# Pairing a strand and a helix with an acyl-CoA thioesterase: a minibinder run

Target, a Bacillota acyl-CoA thioesterase (possibly one domain of it): MDTIDTTVSVRYAETDQMGVVYYANYLVFFEVGRNVYFNSIGSSYVDMEREGVYFPVIESHCVYRHPARYGDNIVIKTAVAGMKPTRVKIVYEILRSKDNLLLAQGYTEHAFMSKEGRPLNISKTHPHVWEKLKKVVS

Starting minibinder, 89 residues: MDPEDEAADAALRELERNPGRLRVRFSNPTRLAIAVLRYFRARGARLESHHATHHLIVQDFRDRRGNRRRVRLRIDFGGDIEIEVSLIR

The two are predicted to dock like this:
């Protein structure tokens, strides 16, 4: 599975009183990863939203294996695991940069939607967007 | 000190004594999930996984003895949240 990777530093504001990254901030790390992913393939969130296609998260999952701490650099590895005209599943691994220890892993599932929140089958409603995504994600 | 945090703590203590389901009114399901996390971490447990949809949050914890606990937060349309705590393998 081809990943697109980015590195971020863990910030103090992302940690709890014990110096450990709060569980919800891993979901923010996932968001960073998928933004970088879609930017790098030329189908950024901004571009898709300009075309009237939104894909909000409808399901999320994270497994926490080892804590990330303030001062760590982490690598967020992001890939599309499955894509349909109605949904996309994105998978993530978060590694500690210095030793590649797996810190967390998970996925998000997204539904394609209009700005009004109506489900879309983008192969029918936005065929240009769908064909572009199929070409670069496959 | 927050009244919602105290209510979450009380509900979780009750569910550990008397397994089942409790309904609580909570302003935000995500905030309740944070309160659950604080409750279990204060007792030496760690969060192993978090899963969420629009209507369900599931958190799995490992306690100090190595036992796994599952907390289900089911969000109904009436604004109540049903909490269930179970022991899992």
């Amino acid at each position: 599975m081809d990943t697109i990777d980015t590195t971020v530093s863990v910030r103090y504001a992302e940690t709890d009183q014990m110096g450990v990254v709060y569980y919800a901030n891993y979901l923010v790390f996932f968001e960073v990863g998928r933004n970088v992913y879609f930017n790098s393939i030329g189908s950024s969130y901004v571009d898709m939203e300009r075309e009237g296609v939104y894909f909000p998260v409808i399901e999320s999952h994270c497994v926490y294996r080892h804590p990330a701490r303030y001062g760590d650099n982490i690598v967020i590895k992001t890939a599309v695991a499955g894509m349909k005209p109605t949904r996309v599943k994105i998978v993530y691994e978060i590694l500690r940069s210095k030793d590649n220890l797996l810190l967390a892993q998970g996925y998000t599932e997204h539904a394609f939607m209009s700005k009004e929140g109506r489900p879309l089958n983008i192969s029918k409603t936005h065929p240009h967007v769908w064909e572009k995504l199929k070409k670069v994600v496959s | 000190m927050d009244p919602e945090d105290e209510a979450a703590d009380a509900a979780l203590r009750e569910l550990e004594r008397n397994p089942g389901r409790l309904r609580v009114r909570f302003s935000n399901p995500t905030r309740l999930a944070i309160a659950v996390l604080r409750y279990f971490r204060a007792r030496g447990a760690r969060l192993e996984s978090h899963h969420a949809t629009h209507h369900l949050i599931v958190q799995d914890f490992r306690d100090r003895r190595g036992n796994r606990r599952r907390v289900r937060l089911r969000i109904d349309f009436g604004g109540d949240i049903e909490i269930e705590v179970s022991l899992i393998r």

Acyl-CoA thioesterases split acyl-CoA into a free fatty acid and coenzyme A. Every structure and every outcome below was computed, not measured, and no binding has been tested in the laboratory.

The site on the target combined a strand, I58 to Y64, with two neighboring tyrosines, Y22 in a loop and Y23 at a helix. In the starting model, the binder's strand 2 lay along the target strand, with backbone hydrogen bonds linking binder E48, H50 and A52 to target Y64, C62 and S60. The side chains of binder L47 and H50 packed against target Y23 and Y64. Binder helix 2 covered the tyrosines with I34 and L37, while its R41 formed a salt bridge with target D16. Each trial below altered the baseline, meaning the best design so far.

## Helix 2 and the middle of strand 2

Trial 1 combined the mutations A33M and A52W. In the binder, A33 made only slight contact with target Y23, and A52 paired through its backbone with target S60. The double mutant was a poorer predicted binder, so the baseline stayed. Neither new side chain could be placed reliably. Tryptophan is far bulkier than alanine and may have been crowded, but the two changes cannot be separated.

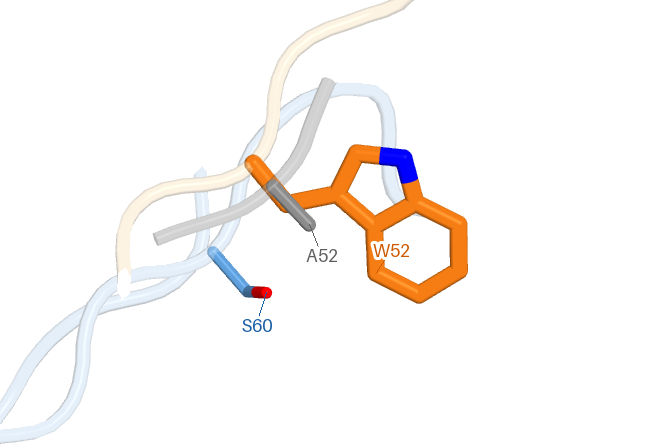
Close-up of A52W near target S60, with the old side chain in gray, the new one in orange and the target residue in blue. Here and below, any dashes link polar atoms that lie close in one sampled model; the description keeps to bonds found in a majority of the models.

Trial 2 made one mutation, R41K, at the helix 2 residue whose side chain bridged to target D16. It was predicted to be neutral, and the baseline was kept. Lysine's position was uncertain, but it carries the same positive charge as arginine, which may be why little changed.

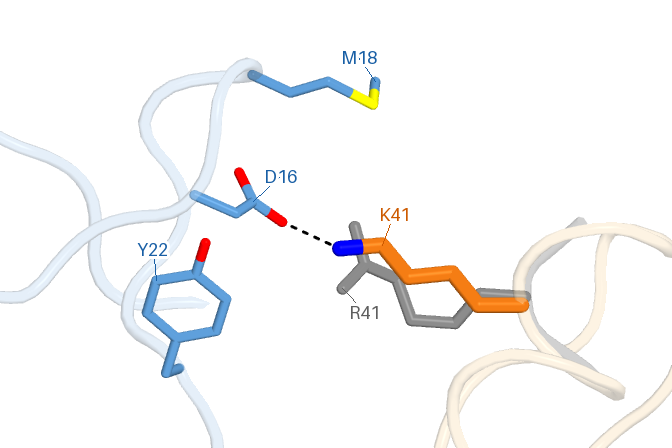
Close-up of R41K, with target residues D16, M18 and Y22.

Trial 3 paired R41K with A52L, again touching the salt bridge to target D16 and the strand residue beside target S60. This version underperformed in silico and was not carried forward. Since R41K alone had been neutral, A52L probably brought most of the loss, although the model offered no dependable contacts to show how.

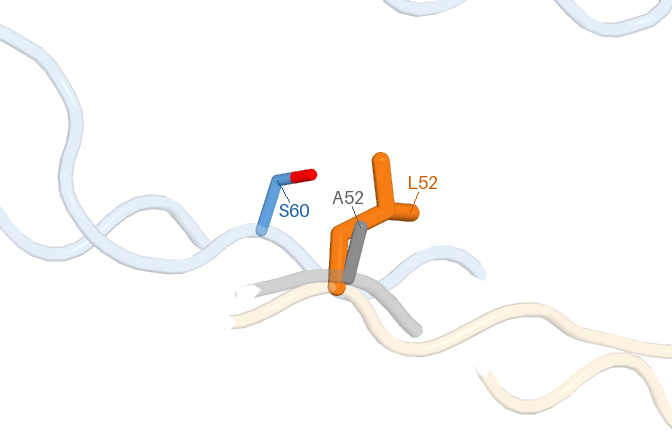
Close-up of A52L beside target S60.

Trial 4 kept A52L but joined it to R38Y, on a helix 2 residue with no steady contact to the target. It came out behind in the prediction, leaving the baseline unchanged. The new tyrosine had no trustworthy placement, so its own effect is unknown. Leucine at 52 had now appeared in two weaker combinations.

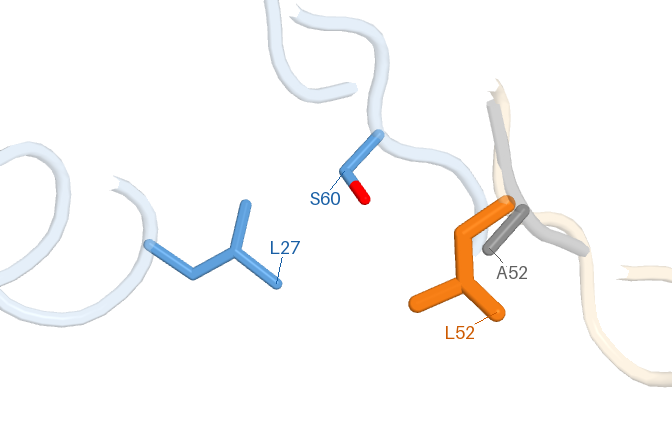
Close-up of A52L, with target residues L27 and S60.

Trial 5 brought together A33S, S49M and A52G. Binder S49 had packed on target V63, while A33 and A52 had the roles already described. The triple mutant was predicted to be deleterious, and the baseline held. Glycine makes a strand more flexible, which could have hurt at 52, but nothing here isolates it from the other two changes.

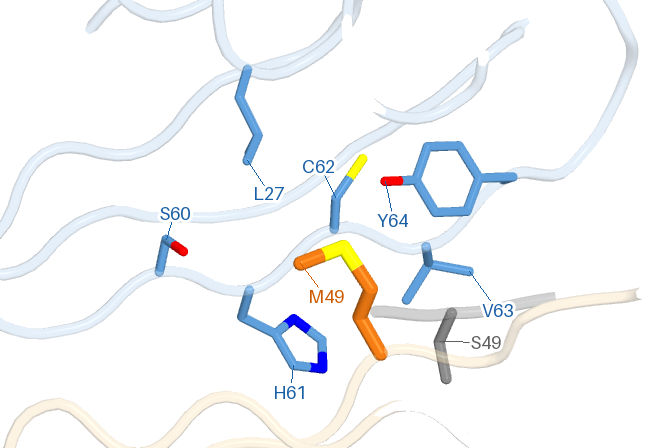
Close-up of S49M, with target residues S60, H61, C62, V63 and Y64 among those drawn.

## Positions 34 and 50 around the target's tyrosines

Trial 6 tested I34D alone. The isoleucine, on binder helix 2, had packed its greasy side chain on target Y23. The mutant was a better predicted binder and became the new baseline. In its model, D34 hydrogen-bonded to both Y22 and Y23 and packed on Y22. A likely reason is that tyrosine offers a polar hydroxyl as well as a ring, and aspartate can use the former where isoleucine cannot.

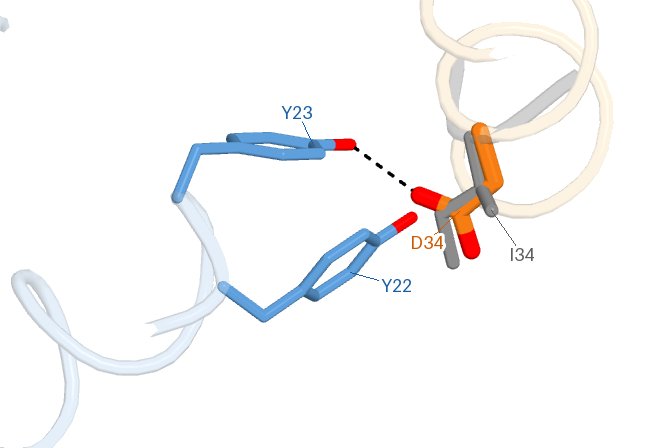
Close-up of I34D, with target residues Y22 and Y23.

Trial 7 changed binder H50 to arginine, H50R. The histidine packed on target Y23 and Y64 while its backbone paired with C62. The mutation was predicted to be strongly deleterious, and the baseline with D34 remained. No reliable pose emerged. Arginine is longer, more firmly charged and lacks an aromatic ring, so it was probably a poor substitute between two tyrosines.

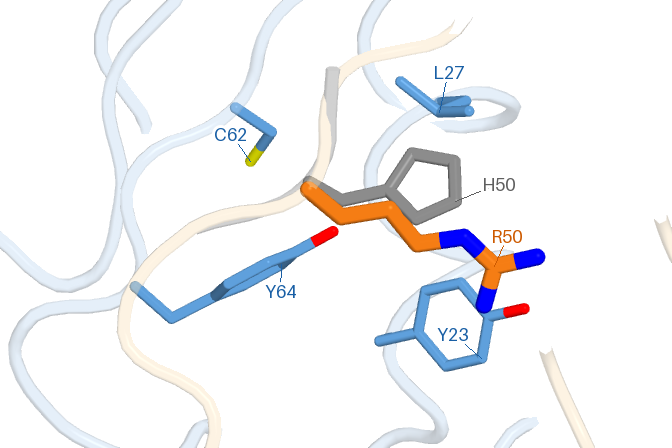
Close-up of H50R laid onto the earlier design's pose, with target residues Y23, C62 and Y64 among those drawn.

Trial 8 joined D34E to H50Q, altering both the aspartate that bonded to the tyrosines and the histidine that packed on Y23 and Y64. The pair came out behind in the prediction, and neither was adopted. E34 retained only a faint touch on target Y23. Q50 kept its backbone bonds to the target strand but lost the packing on both tyrosines, and neighboring binder H51 lost a hydrogen bond to target H61. The lost tyrosine contacts plausibly explain the result, though not which mutation cost more.

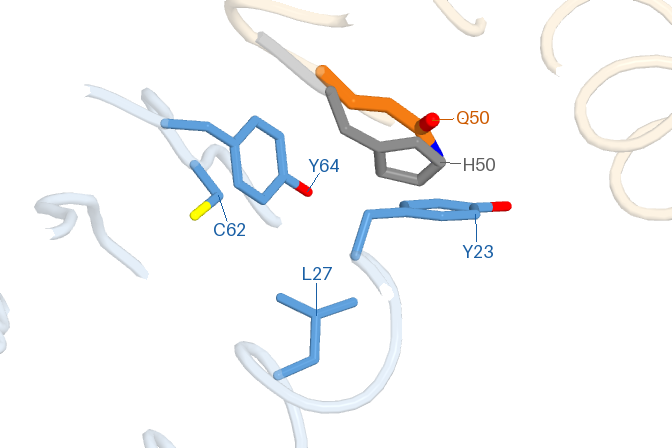
Close-up of H50Q, with target residues Y23, C62 and Y64 among those drawn.

## Strand 2 along the target's S60 to Y64

Trial 9 combined S49V and A52Q. Binder S49 packed on target V63, and A52 contributed its backbone bond to S60. The double mutant outperformed the baseline in silico and replaced it. V49 made light contacts across target H61, C62, V63 and Y64, while Q52 preserved the backbone pairing. Valine is at home in strands and adds some greasy surface, which may have helped, but the share due to each mutation is unresolved.

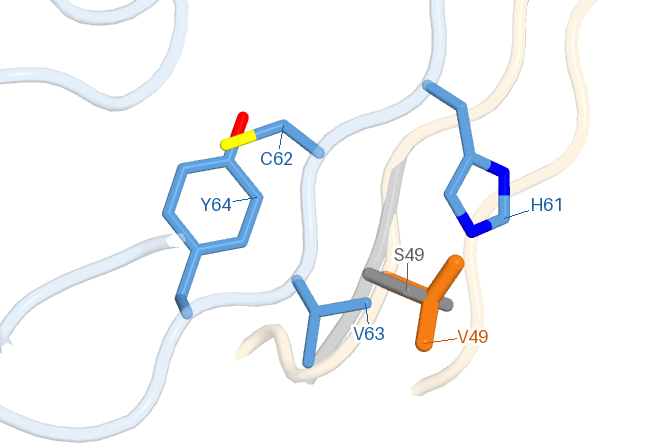
Close-up of S49V, with target residues H61, C62, V63 and Y64.

Trial 10 made three mutations, H50D, Q52V and D80V. H50 still packed on target Y23 and Y64, Q52 paired with S60 through its backbone, and D80 had no steady contact with the target. The triple mutant was a far poorer predicted binder, and the baseline stood. With no dependable pose, blame could not be assigned here, though aspartate at 50 would lose the histidine's ring.

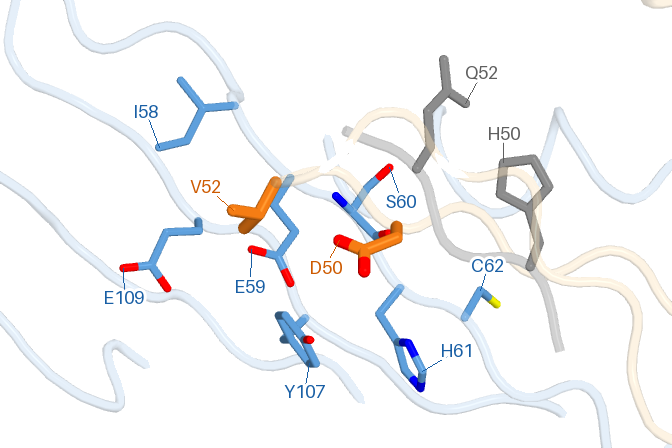
Close-up of H50D and Q52V laid onto the earlier design's pose, with target residues S60, H61 and C62 among those drawn.

## Helix 2 across from Y23

Trial 11 combined L37A, R41F and Q52V. Binder L37 packed on target Y22 and Y23, R41 held its salt bridge to D16, and Q52 paired with S60. The combination was predicted to be beneficial and became the baseline. A37 still packed on Y23, joined now by F41, and V52 kept the backbone bond. The salt bridge disappeared, as did a hydrogen bond from binder H51 to target E59. Phenylalanine's aromatic contact with Y23 may have outweighed these losses, but the three mutations were never separated.

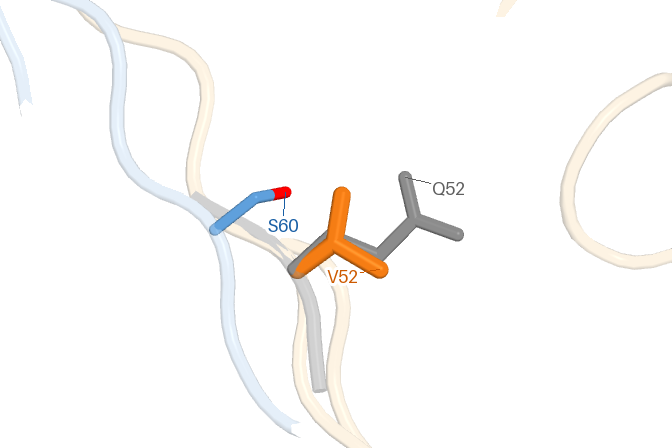
Close-up of Q52V beside target S60.

Trial 12 joined A37T to L47A. A37 packed on target Y23, and L47, on binder strand 2, packed on both Y23 and Y64. The result was a much poorer predicted binder, so both were dropped. T37 actually gained a hydrogen bond to Y23 and packing on Y22, but A47 kept only Y64. Elsewhere, D34 lost its contacts with Y22 and F41 its packing on Y23. The smaller side chain at 47 may have left the tyrosine region poorly filled, though A37T could also have contributed.

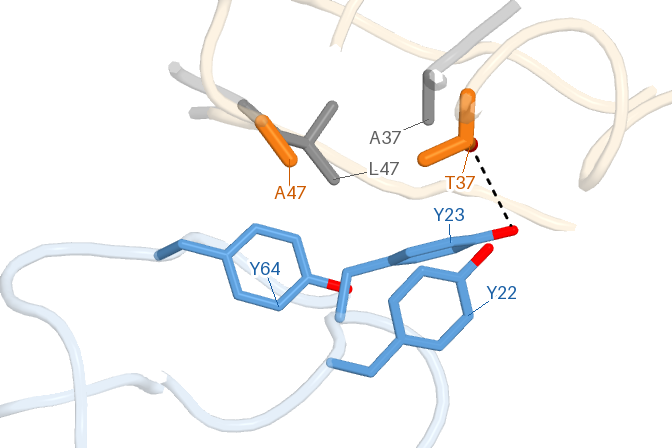
Close-up of A37T and L47A, with target residues Y22, Y23 and Y64.

## Strands 2 and 3 near Y23

Trial 13 made H50D on its own, at the histidine packed on target Y23 and Y64. It came out far behind in the prediction, and H50 was retained. This showed that aspartate at 50 was damaging without any companion. The pose was unreliable, but a small, negatively charged side chain cannot replace an aromatic ring against the tyrosines.

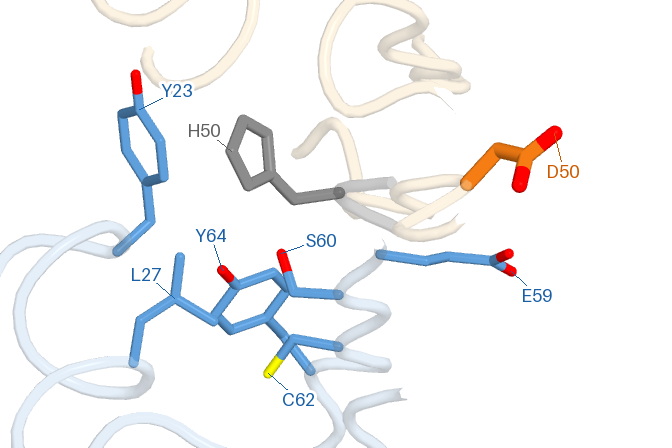
Close-up of H50D laid onto the earlier design's pose, with target residues Y23, C62 and Y64 among those drawn.

Trial 14 changed Q59 to methionine, Q59M, on binder strand 3, where glutamine had only grazed target Y23. The mutant came out ahead in the prediction and became the baseline. M59 now packed on Y23, and its greasy, flexible side chain probably suited the tyrosine ring better than a polar amide.

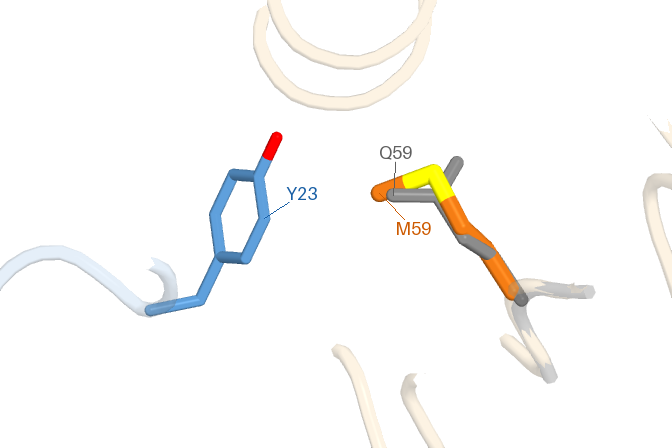
Close-up of Q59M beside target Y23.

Trial 15 paired E48L with V52T. Both binder residues joined the target strand through their backbones, E48 to Y64 and V52 to S60. The double mutant was a poorer predicted binder, and the baseline was unchanged. Both backbone bonds survived, T52 added a hydrogen bond to S60, and the H51 side chain gained one to the S60 backbone. The contacts therefore do not explain the loss.

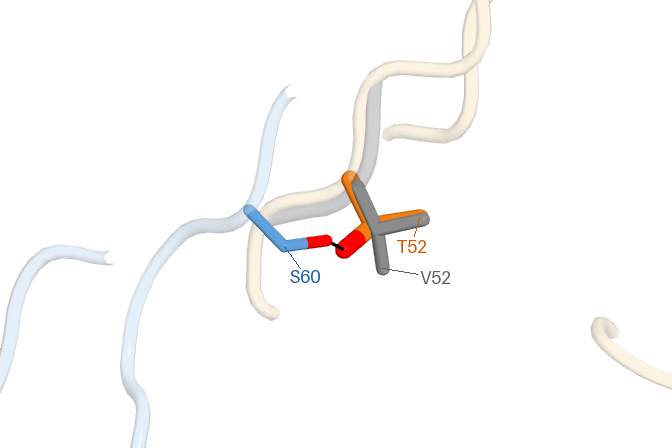
Close-up of V52T beside target S60.

Trial 16 returned to H50R, now with the altered helix 2, V49, V52 and M59 around it. H50 still packed on target Y23 and Y64. The mutation again underperformed in silico by a wide margin, and the histidine stayed. The new surroundings had not made arginine acceptable, which fits the view that this spot needs an aromatic ring.

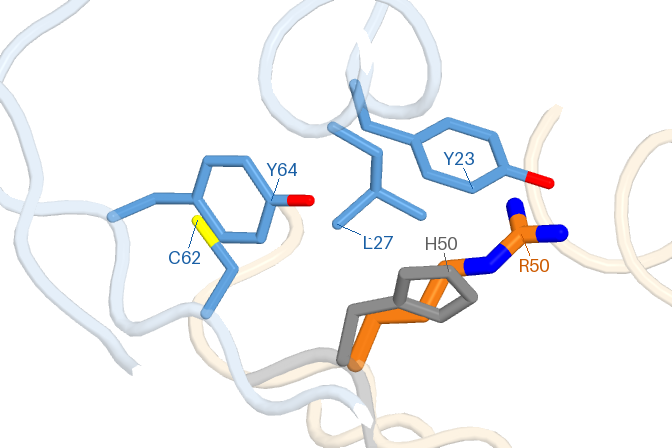
Close-up of H50R laid onto the earlier design's pose, with target residues Y23, C62 and Y64 among those drawn.

## The resulting design

The overall best was the design from trial 14, which differs from the start by I34D/L37A/R41F/S49V/A52V/Q59M and is a far better predicted binder: MDPEDEAADAALRELERNPGRLRVRFSNPTRLADAVARYFFARGARLEVHHVTHHLIVMDFRDRRGNRRRVRLRIDFGGDIEIEVSLIR

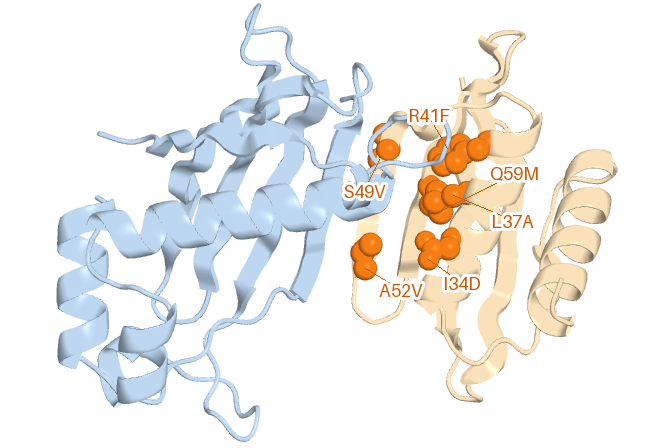
The whole final complex, with the target in pale blue, the binder in pale orange and the side chains that differ from the start as orange spheres.

## What this target wants from a binder

The predictions favor a binder strand that pairs with the target's S60 to Y64, and a helix that covers Y22 and Y23. Position 50 gave the clearest lesson. Histidine belongs there, packed on Y23 and Y64; arginine and aspartate were each strongly unfavorable alone, and glutamine fell short alongside D34E.

Around the tyrosines, the predictions favor a short acid at 34 that can hydrogen-bond to both, and methionine at 59 to pack on Y23. Leucine at 47 is best left alone, since alanine there was part of a large loss. Phenylalanine at 41 and alanine at 37 look useful, but they arrived together.

Along the strand, valine is the favored choice at 49, and valine at 52 sits in the best design, both with support only from combinations. Tryptophan, leucine, glycine and threonine at 52 all appeared in weaker combinations, so that position deserves care even though its main contact is through the backbone. An added hydrogen bond is no guarantee of a better predicted binder.